Nanobody variants against a peptidyl-prolyl cis-trans isomerase

The target was a peptidyl-prolyl cis-trans isomerase: MTRAIMETSKGTINLDLFDQDAPKTVENFVKLSKDGFYDDLSFHRVIPNFMVQGGCPLGTGTGGPGYKIKCEINDNAHEAGSLSMAHAGKDTGGSQFFICHEAQPHLDGIHTVFGKTEDMDVVNQIAKGDKIVSVKIED

The starting nanobody, numbered sequentially, was: EVQLVESGGGLVQPGGSLTLSCAASGFTFSNFRMAWYRQAPGKKRELVAYILRNGIGYYMKSVKGRFTISRDNAKNSVYLQMNSLRAEDTAVYYCAAFRSSLGLRYWGQGTLVTVSS

Modelled complex:
Amino acid sequence: MTRAIMETSKGTINLDLFDQDAPKTVENFVKLSKDGFYDDLSFHRVIPNFMVQGGCPLGTGTGGPGYKIKCEINDNAHEAGSLSMAHAGKDTGGSQFFICHEAQPHLDGIHTVFGKTEDMDVVNQIAKGDKIVSVKIED
Amino acid sequence: EVQLVESGGGLVQPGGSLTLSCAASGFTFSNFRMAWYRQAPGKKRELVAYILRNGIGYYMKSVKGRFTISRDNAKNSVYLQMNSLRAEDTAVYYCAAFRSSLGLRYWGQGTLVTVSS
């Protein structure tokens, strides 16, 4: 199972990535992480009791890497710590992701869940404007 | 004072080439991600190409393989080499600089590219 170590301005978020359930989504996230695409990007949208969202190169929520990836809907539910792909409709995801504060069952079957963290103490401290320092990939 | 000054736009026939340049001043260029956007008449401004501080580029699908973004941190400049131009590439092209963690976004005034036979 591929792991990602996301260093943030509030601490470290360790992510288990679901290679088998969302292979293309994980591949994209790994590639962008290794390129340094996420370095110095902000969590531009944080909604209490819902999720933290980041990965926009513009910091506005309207940006991405210049391409889109297909959704890989699977059986993983949106739970506390779930890593899921942000999009503006089916098959429009690119670089933006969100981490759920708590269960969001209304998102199940709509967004690709491609990983999970147990580091909820860090996730719960992230505010709008906090940054991603780096994302390292461990095999 | 921050300035982003684009140049190199003009009229070109389909299949032709242009190089856009953007000269930056008033900020530490090497700390910023750079991008080229374009806006065709009646359309929203869209990302064309994006370049990380370390020089790795990303491209929208319709320009990948035809356009190349590059940067020269010593000259505080970003470039867009546009080859195999098509009529649908006609737009005003904008240079942009971003430092997302600080909420800094700078835009140039744009340079017009017209691809017409």

All structures and binding outcomes here were predicted by computation, and none was measured.

In the first trial, R33I+R105E sharply decreased predicted affinity relative to the starting baseline. Binder Arg33, in CDR1, had hydrogen-bonded to the backbone of target Gly36, Phe37 and Asp39, while Arg105 in CDR3 lay against target Thr60. The variant could not be placed reliably, possibly because isoleucine's side chain cannot donate hydrogen bonds.

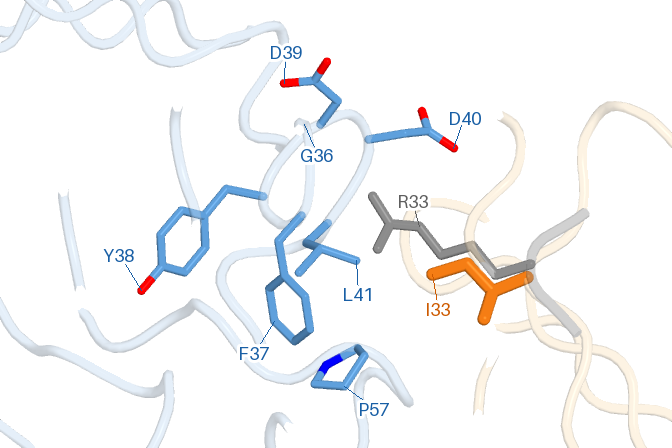
R33I is shown near target Gly36, Phe37 and Asp39, with the old side chain gray, the new orange and the target blue. The close-ups each come from a single predicted structure, whose polar contacts are dashed; only those that persist from model to model count as bonds in the text.

With Y58I+S100M, modelled binding deteriorated greatly, leaving no dependable pose. In CDR2, Tyr58 had rested against target Leu32, Phe37 and Pro65 and hydrogen-bonded to the helix residue Asp35. Isoleucine offers neither ring nor hydroxyl, although the methionine may also have contributed.

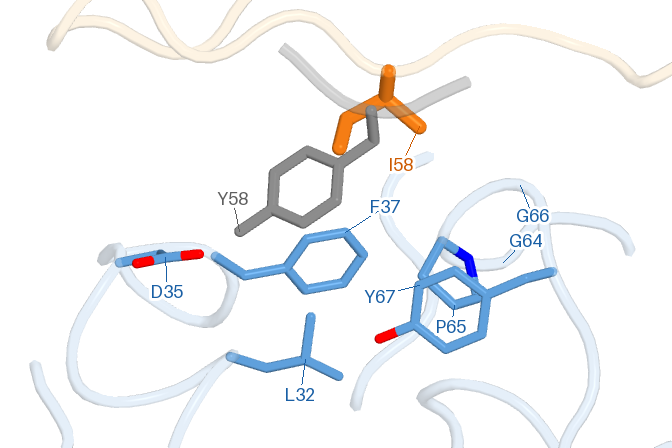
Y58I is shown with target Leu32, Asp35, Phe37 and Pro65.

L52D+S100Y seemed to hurt predicted binding severely, and the binder's placement was uncertain. Its Leu52 had touched target Asp35 and Phe37, so aspartate plausibly put negative charge beside both an acid and a hydrophobic ring. The bulky tyrosine may have added crowding.

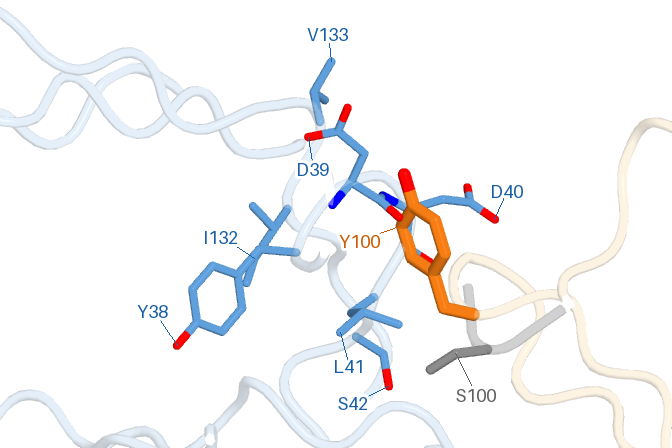
S100Y is overlaid on the earlier pose near target Asp40, Leu41 and Ser42.

Given F98V+L102K, the variant was expected to surpass the baseline in binding, and it became the new baseline. In CDR3, Val98 touched target Leu58 as phenylalanine had, while position 102 made no lasting contact either way. Binder Ser101 lost its backbone hydrogen bond with target Asp40, so the contacts did not explain the gain.

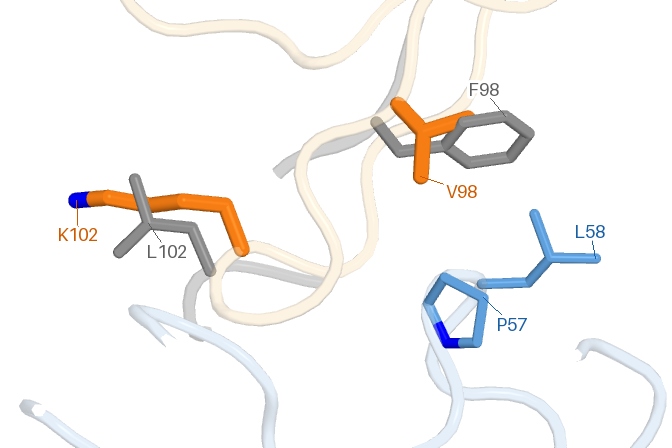
F98V+L102K is shown with target Pro57 and Leu58.

Y59L+S101K probably brought a large loss in computed affinity. Binder Ser101 had hydrogen-bonded to target Asp40 and packed against Lys131. Its replacement only grazed Lys131, perhaps repelled by the like charge, and the salt bridge from binder Arg99 to target Asp40 disappeared. Binder position 59 remained peripheral.

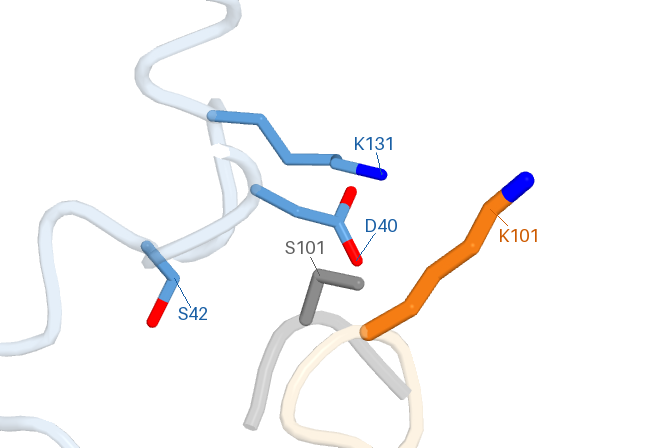
S101K is shown with target Asp40, Ser42 and Lys131.

Following R53H+R99N, predicted affinity was roughly maintained, and the baseline was kept. Binder Arg53 had only brushed the target, whereas Arg99 had formed a salt bridge with target Asp40. Neither replacement made steady contact, suggesting that this bridge was dispensable.

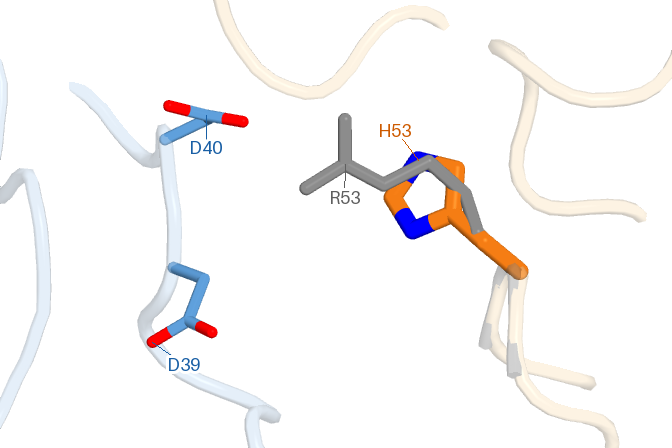
R53H is shown with target Asp39 and Asp40.

With Y58W+Y59W, modelled binding deteriorated sharply. Binder Trp58 still covered target Leu32, Phe37 and Pro65 and reached Tyr67, but lost tyrosine's packing and hydrogen bond with Asp35. Binder Trp59 stayed marginal. Aromatic bulk alone thus appeared insufficient at position 58, though the mutations were not separated.

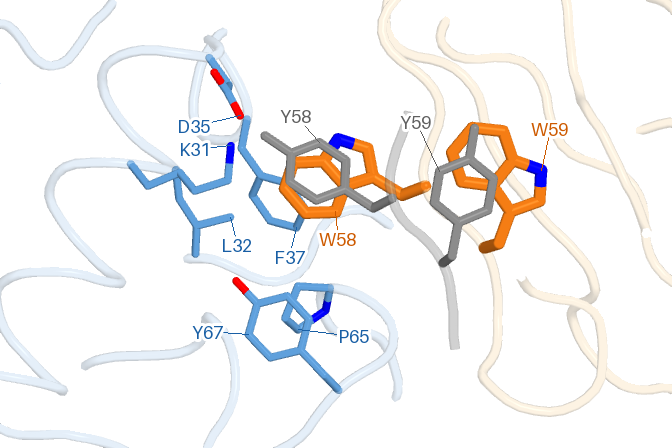
Y58W+Y59W is shown with target Leu32, Asp35, Phe37 and Tyr67.

R33I+R105Q seemed to hurt predicted binding badly. Neither new residue held a steady contact, and binder Arg99 lost its salt bridge. Since binder Arg105 had only skimmed target Leu58 and Thr60 in this baseline, losing Arg33's hydrogen bonds to the target loop was the likelier cause.

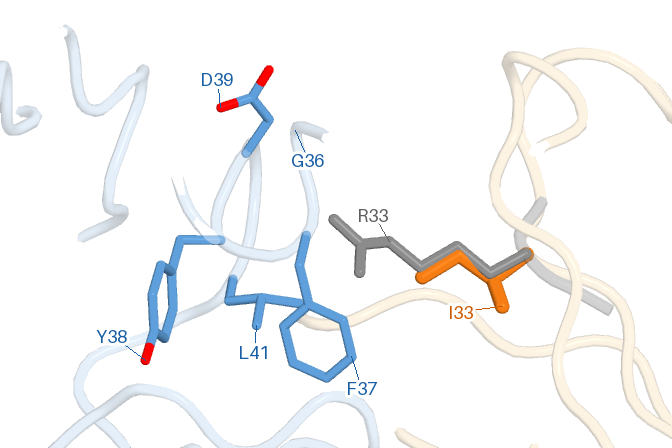
R33I is shown with target Gly36, Phe37, Asp39 and Leu41.

Given V98F+R99Y, the variant was expected to fall short of the baseline in binding. Binder Phe98 still met target Leu58, Tyr99 replaced the salt bridge to target Asp40 with packing, and Ser101 regained its backbone bond. The result fitted a preference for valine at position 98 without establishing one.

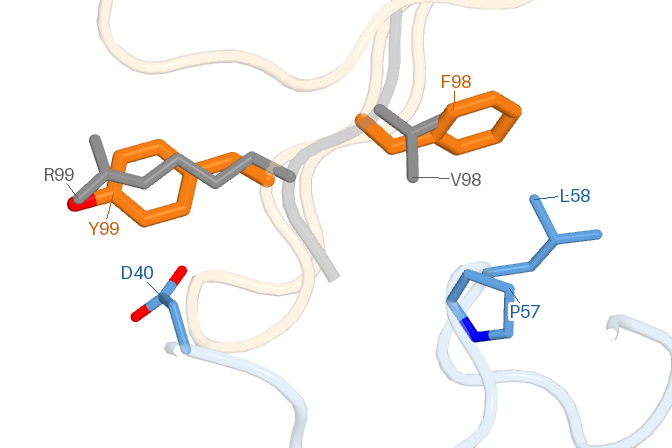
V98F+R99Y is shown with target Asp40, Pro57 and Leu58.

R33K+Y58F probably caused a large loss in computed affinity, and no trustworthy pose emerged. Lysine keeps arginine's charge but lacks the branched group that can bridge several backbone carbonyls, while phenylalanine lacks the hydroxyl that had engaged target Asp35. Either omission could have been responsible.

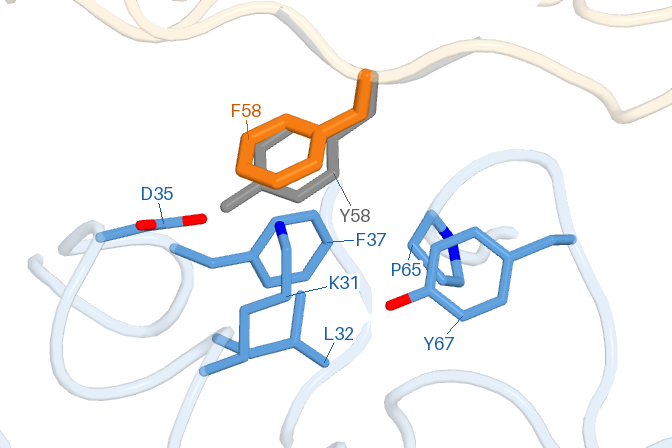
Y58F is overlaid on the earlier pose near target Leu32, Asp35 and Phe37.

Following R33I+S100T, predicted affinity decreased. Binder Ile33 again lacked arginine's hydrogen bonds, but Thr100 bonded to the backbone of target Asp40 and Ser42 and touched Leu58 and Gly59, where serine had touched only Leu58. The loss was milder than in the other R33I trials, suggesting partial compensation from position 100.

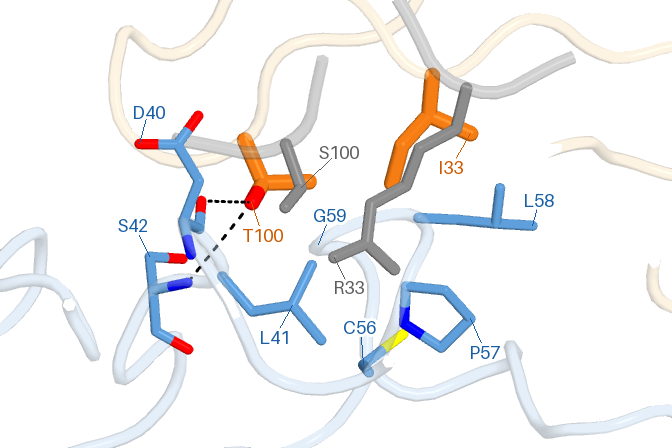
R33I+S100T is shown with target Asp40, Ser42, Leu58 and Gly59.

With Y50W+I56R, modelled binding deteriorated greatly, and the complex had no reliable arrangement. In CDR2, Tyr50 had rested on target Phe37 and Pro57, and Ile56 on target Asp35. Both replacements were larger and may not have fitted, despite arginine's potential attraction to aspartate.

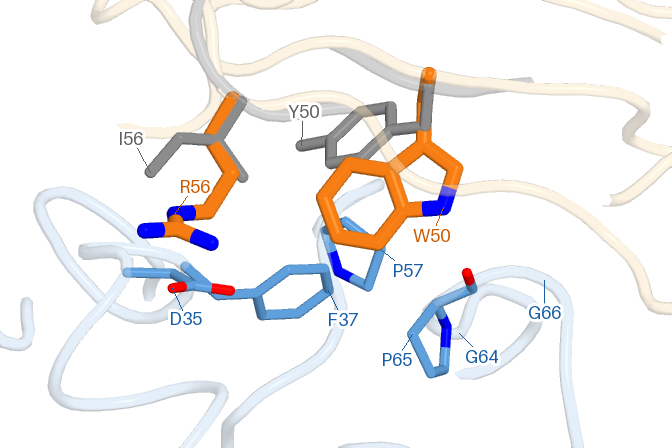
Y50W+I56R is overlaid on the earlier pose near target Asp35, Phe37 and Pro57.

S100Q+K102L seemed to help predicted binding, and both mutations entered the baseline. Binder Gln100 packed against target Leu41 and Gly59 and hydrogen-bonded to Asp40, Ser42, Cys56 and Pro57, largely through their backbones. Binder Tyr50 gained a bond to the backbone of target Gly64, and Ser101 recovered its backbone bond with target Asp40. The restored Leu102 made no steady contact, so glutamine's longer reach was the more plausible explanation.

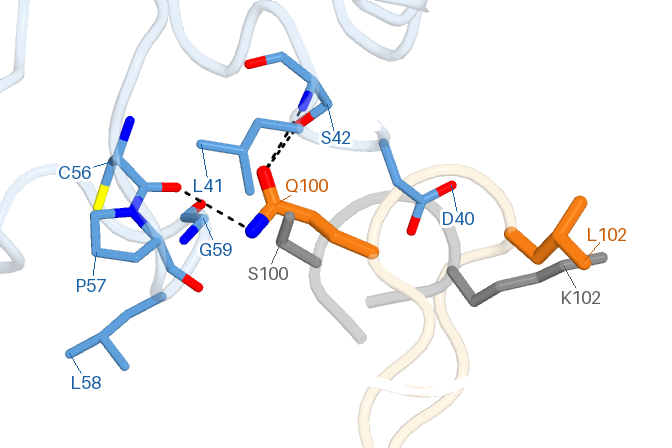
S100Q+K102L is shown with target Leu41, Ser42, Cys56 and Pro57.

Given L52T+R99L, the variant was expected to fall far short of the baseline in binding. Binder Thr52 hydrogen-bonded to the backbone of target Asp35 and touched Gly36, but gave up Phe37. Binder Leu99 lay against target Asp40, which arginine had only grazed in this baseline. Since Arg99 had been replaced once without penalty, lost hydrophobic packing at position 52 seemed the likelier cause.

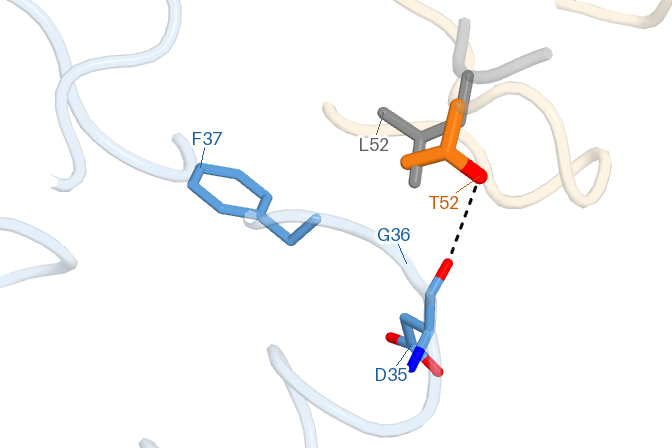
L52T is shown with target Asp35, Gly36 and Phe37.

Q100V+R105E probably gave a gain in computed affinity, and the pair was carried forward. Binder Val100 gave up glutamine's hydrogen bonds and packed against target Leu41, Leu58 and Gly59. Binder Glu105 made no steady contact, losing arginine's bond to the target Leu58 backbone. Binder Leu47 and Tyr50 now also touched Leu58, and Arg33 bonded to the backbone of target Pro57. Better hydrophobic packing may have outweighed the lost polar contacts.

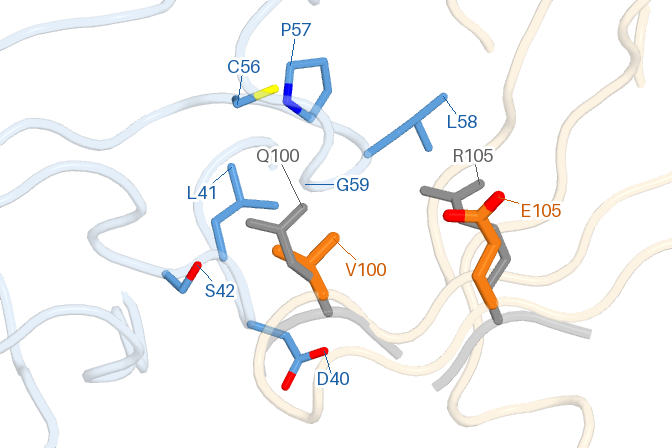
Q100V+R105E is shown with target Leu41, Leu58 and Gly59.

Following R33W+Y59E, predicted affinity decreased steeply, with no credible pose. Binder Arg33 had linked the backbones of target Phe37, Asp39 and Pro57, which tryptophan's rigid ring and single donor could hardly do. Binder Tyr59 had made only glancing contact, although an effect of the added charge could not be excluded.

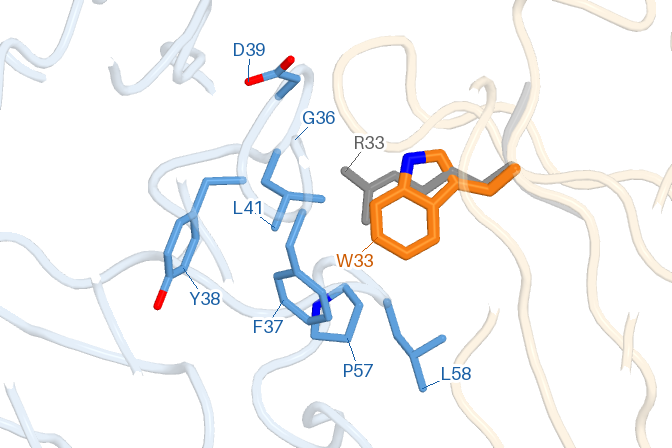
R33W is shown with target Phe37, Asp39, Leu41 and Pro57.

With Y50F+N54I, modelled binding held about steady, and the baseline stayed unchanged. Binder Phe50 kept the packing against target Phe37, Pro57 and Leu58 but lost the bond to Gly64. Binder Ile54 lost asparagine's bond to the target Asp35 backbone. Neither hydrogen bond appeared essential.

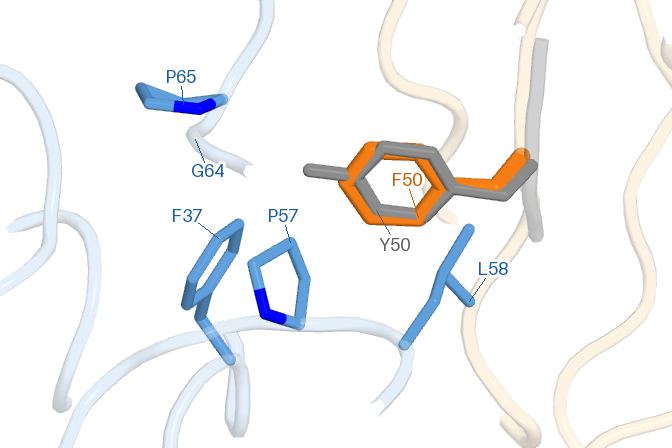
Y50F is shown with target Phe37, Pro57, Leu58 and Gly64.

The highest-ranked design came from the Q100V+R105E trial. It differed from the start by F98V+S100V+R105E and was predicted to bind far better, with a confidently modelled interface.

Its sequence was: EVQLVESGGGLVQPGGSLTLSCAASGFTFSNFRMAWYRQAPGKKRELVAYILRNGIGYYMKSVKGRFTISRDNAKNSVYLQMNSLRAEDTAVYYCAAVRVSLGLEYWGQGTLVTVSS

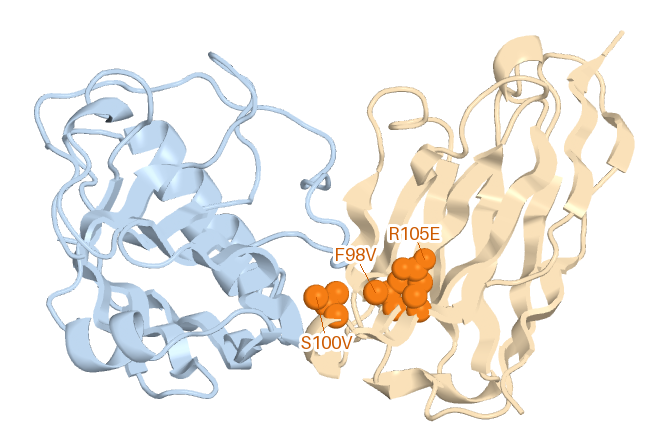
The final complex is shown with the target pale blue, the binder pale orange and side chains differing from the start as orange spheres.

Overall, the predictions favored a binder that hydrogen-bonded to the target's loop backbones while covering its Phe37, Leu41 and Leu58. On the binder, this meant arginine at 33 for multiple hydrogen bonds, tyrosine at 58 for both ring and hydroxyl, leucine at 52, and tyrosine or phenylalanine at 50. In CDR3, they favored compact hydrophobic valines at 98 and 100, with glutamine a polar alternative at 100, and a small serine at 101 beside target Asp40. Binder positions 53, 54, 99, 102 and 105 appeared more permissive.

The predictions disfavored replacing binder Arg33 or Tyr58, even conservatively, making position 52 polar, enlarging 50 and 56 together, or placing lysine at 101 near target Lys131. Because every trial paired two mutations, each single-position preference remained an inference.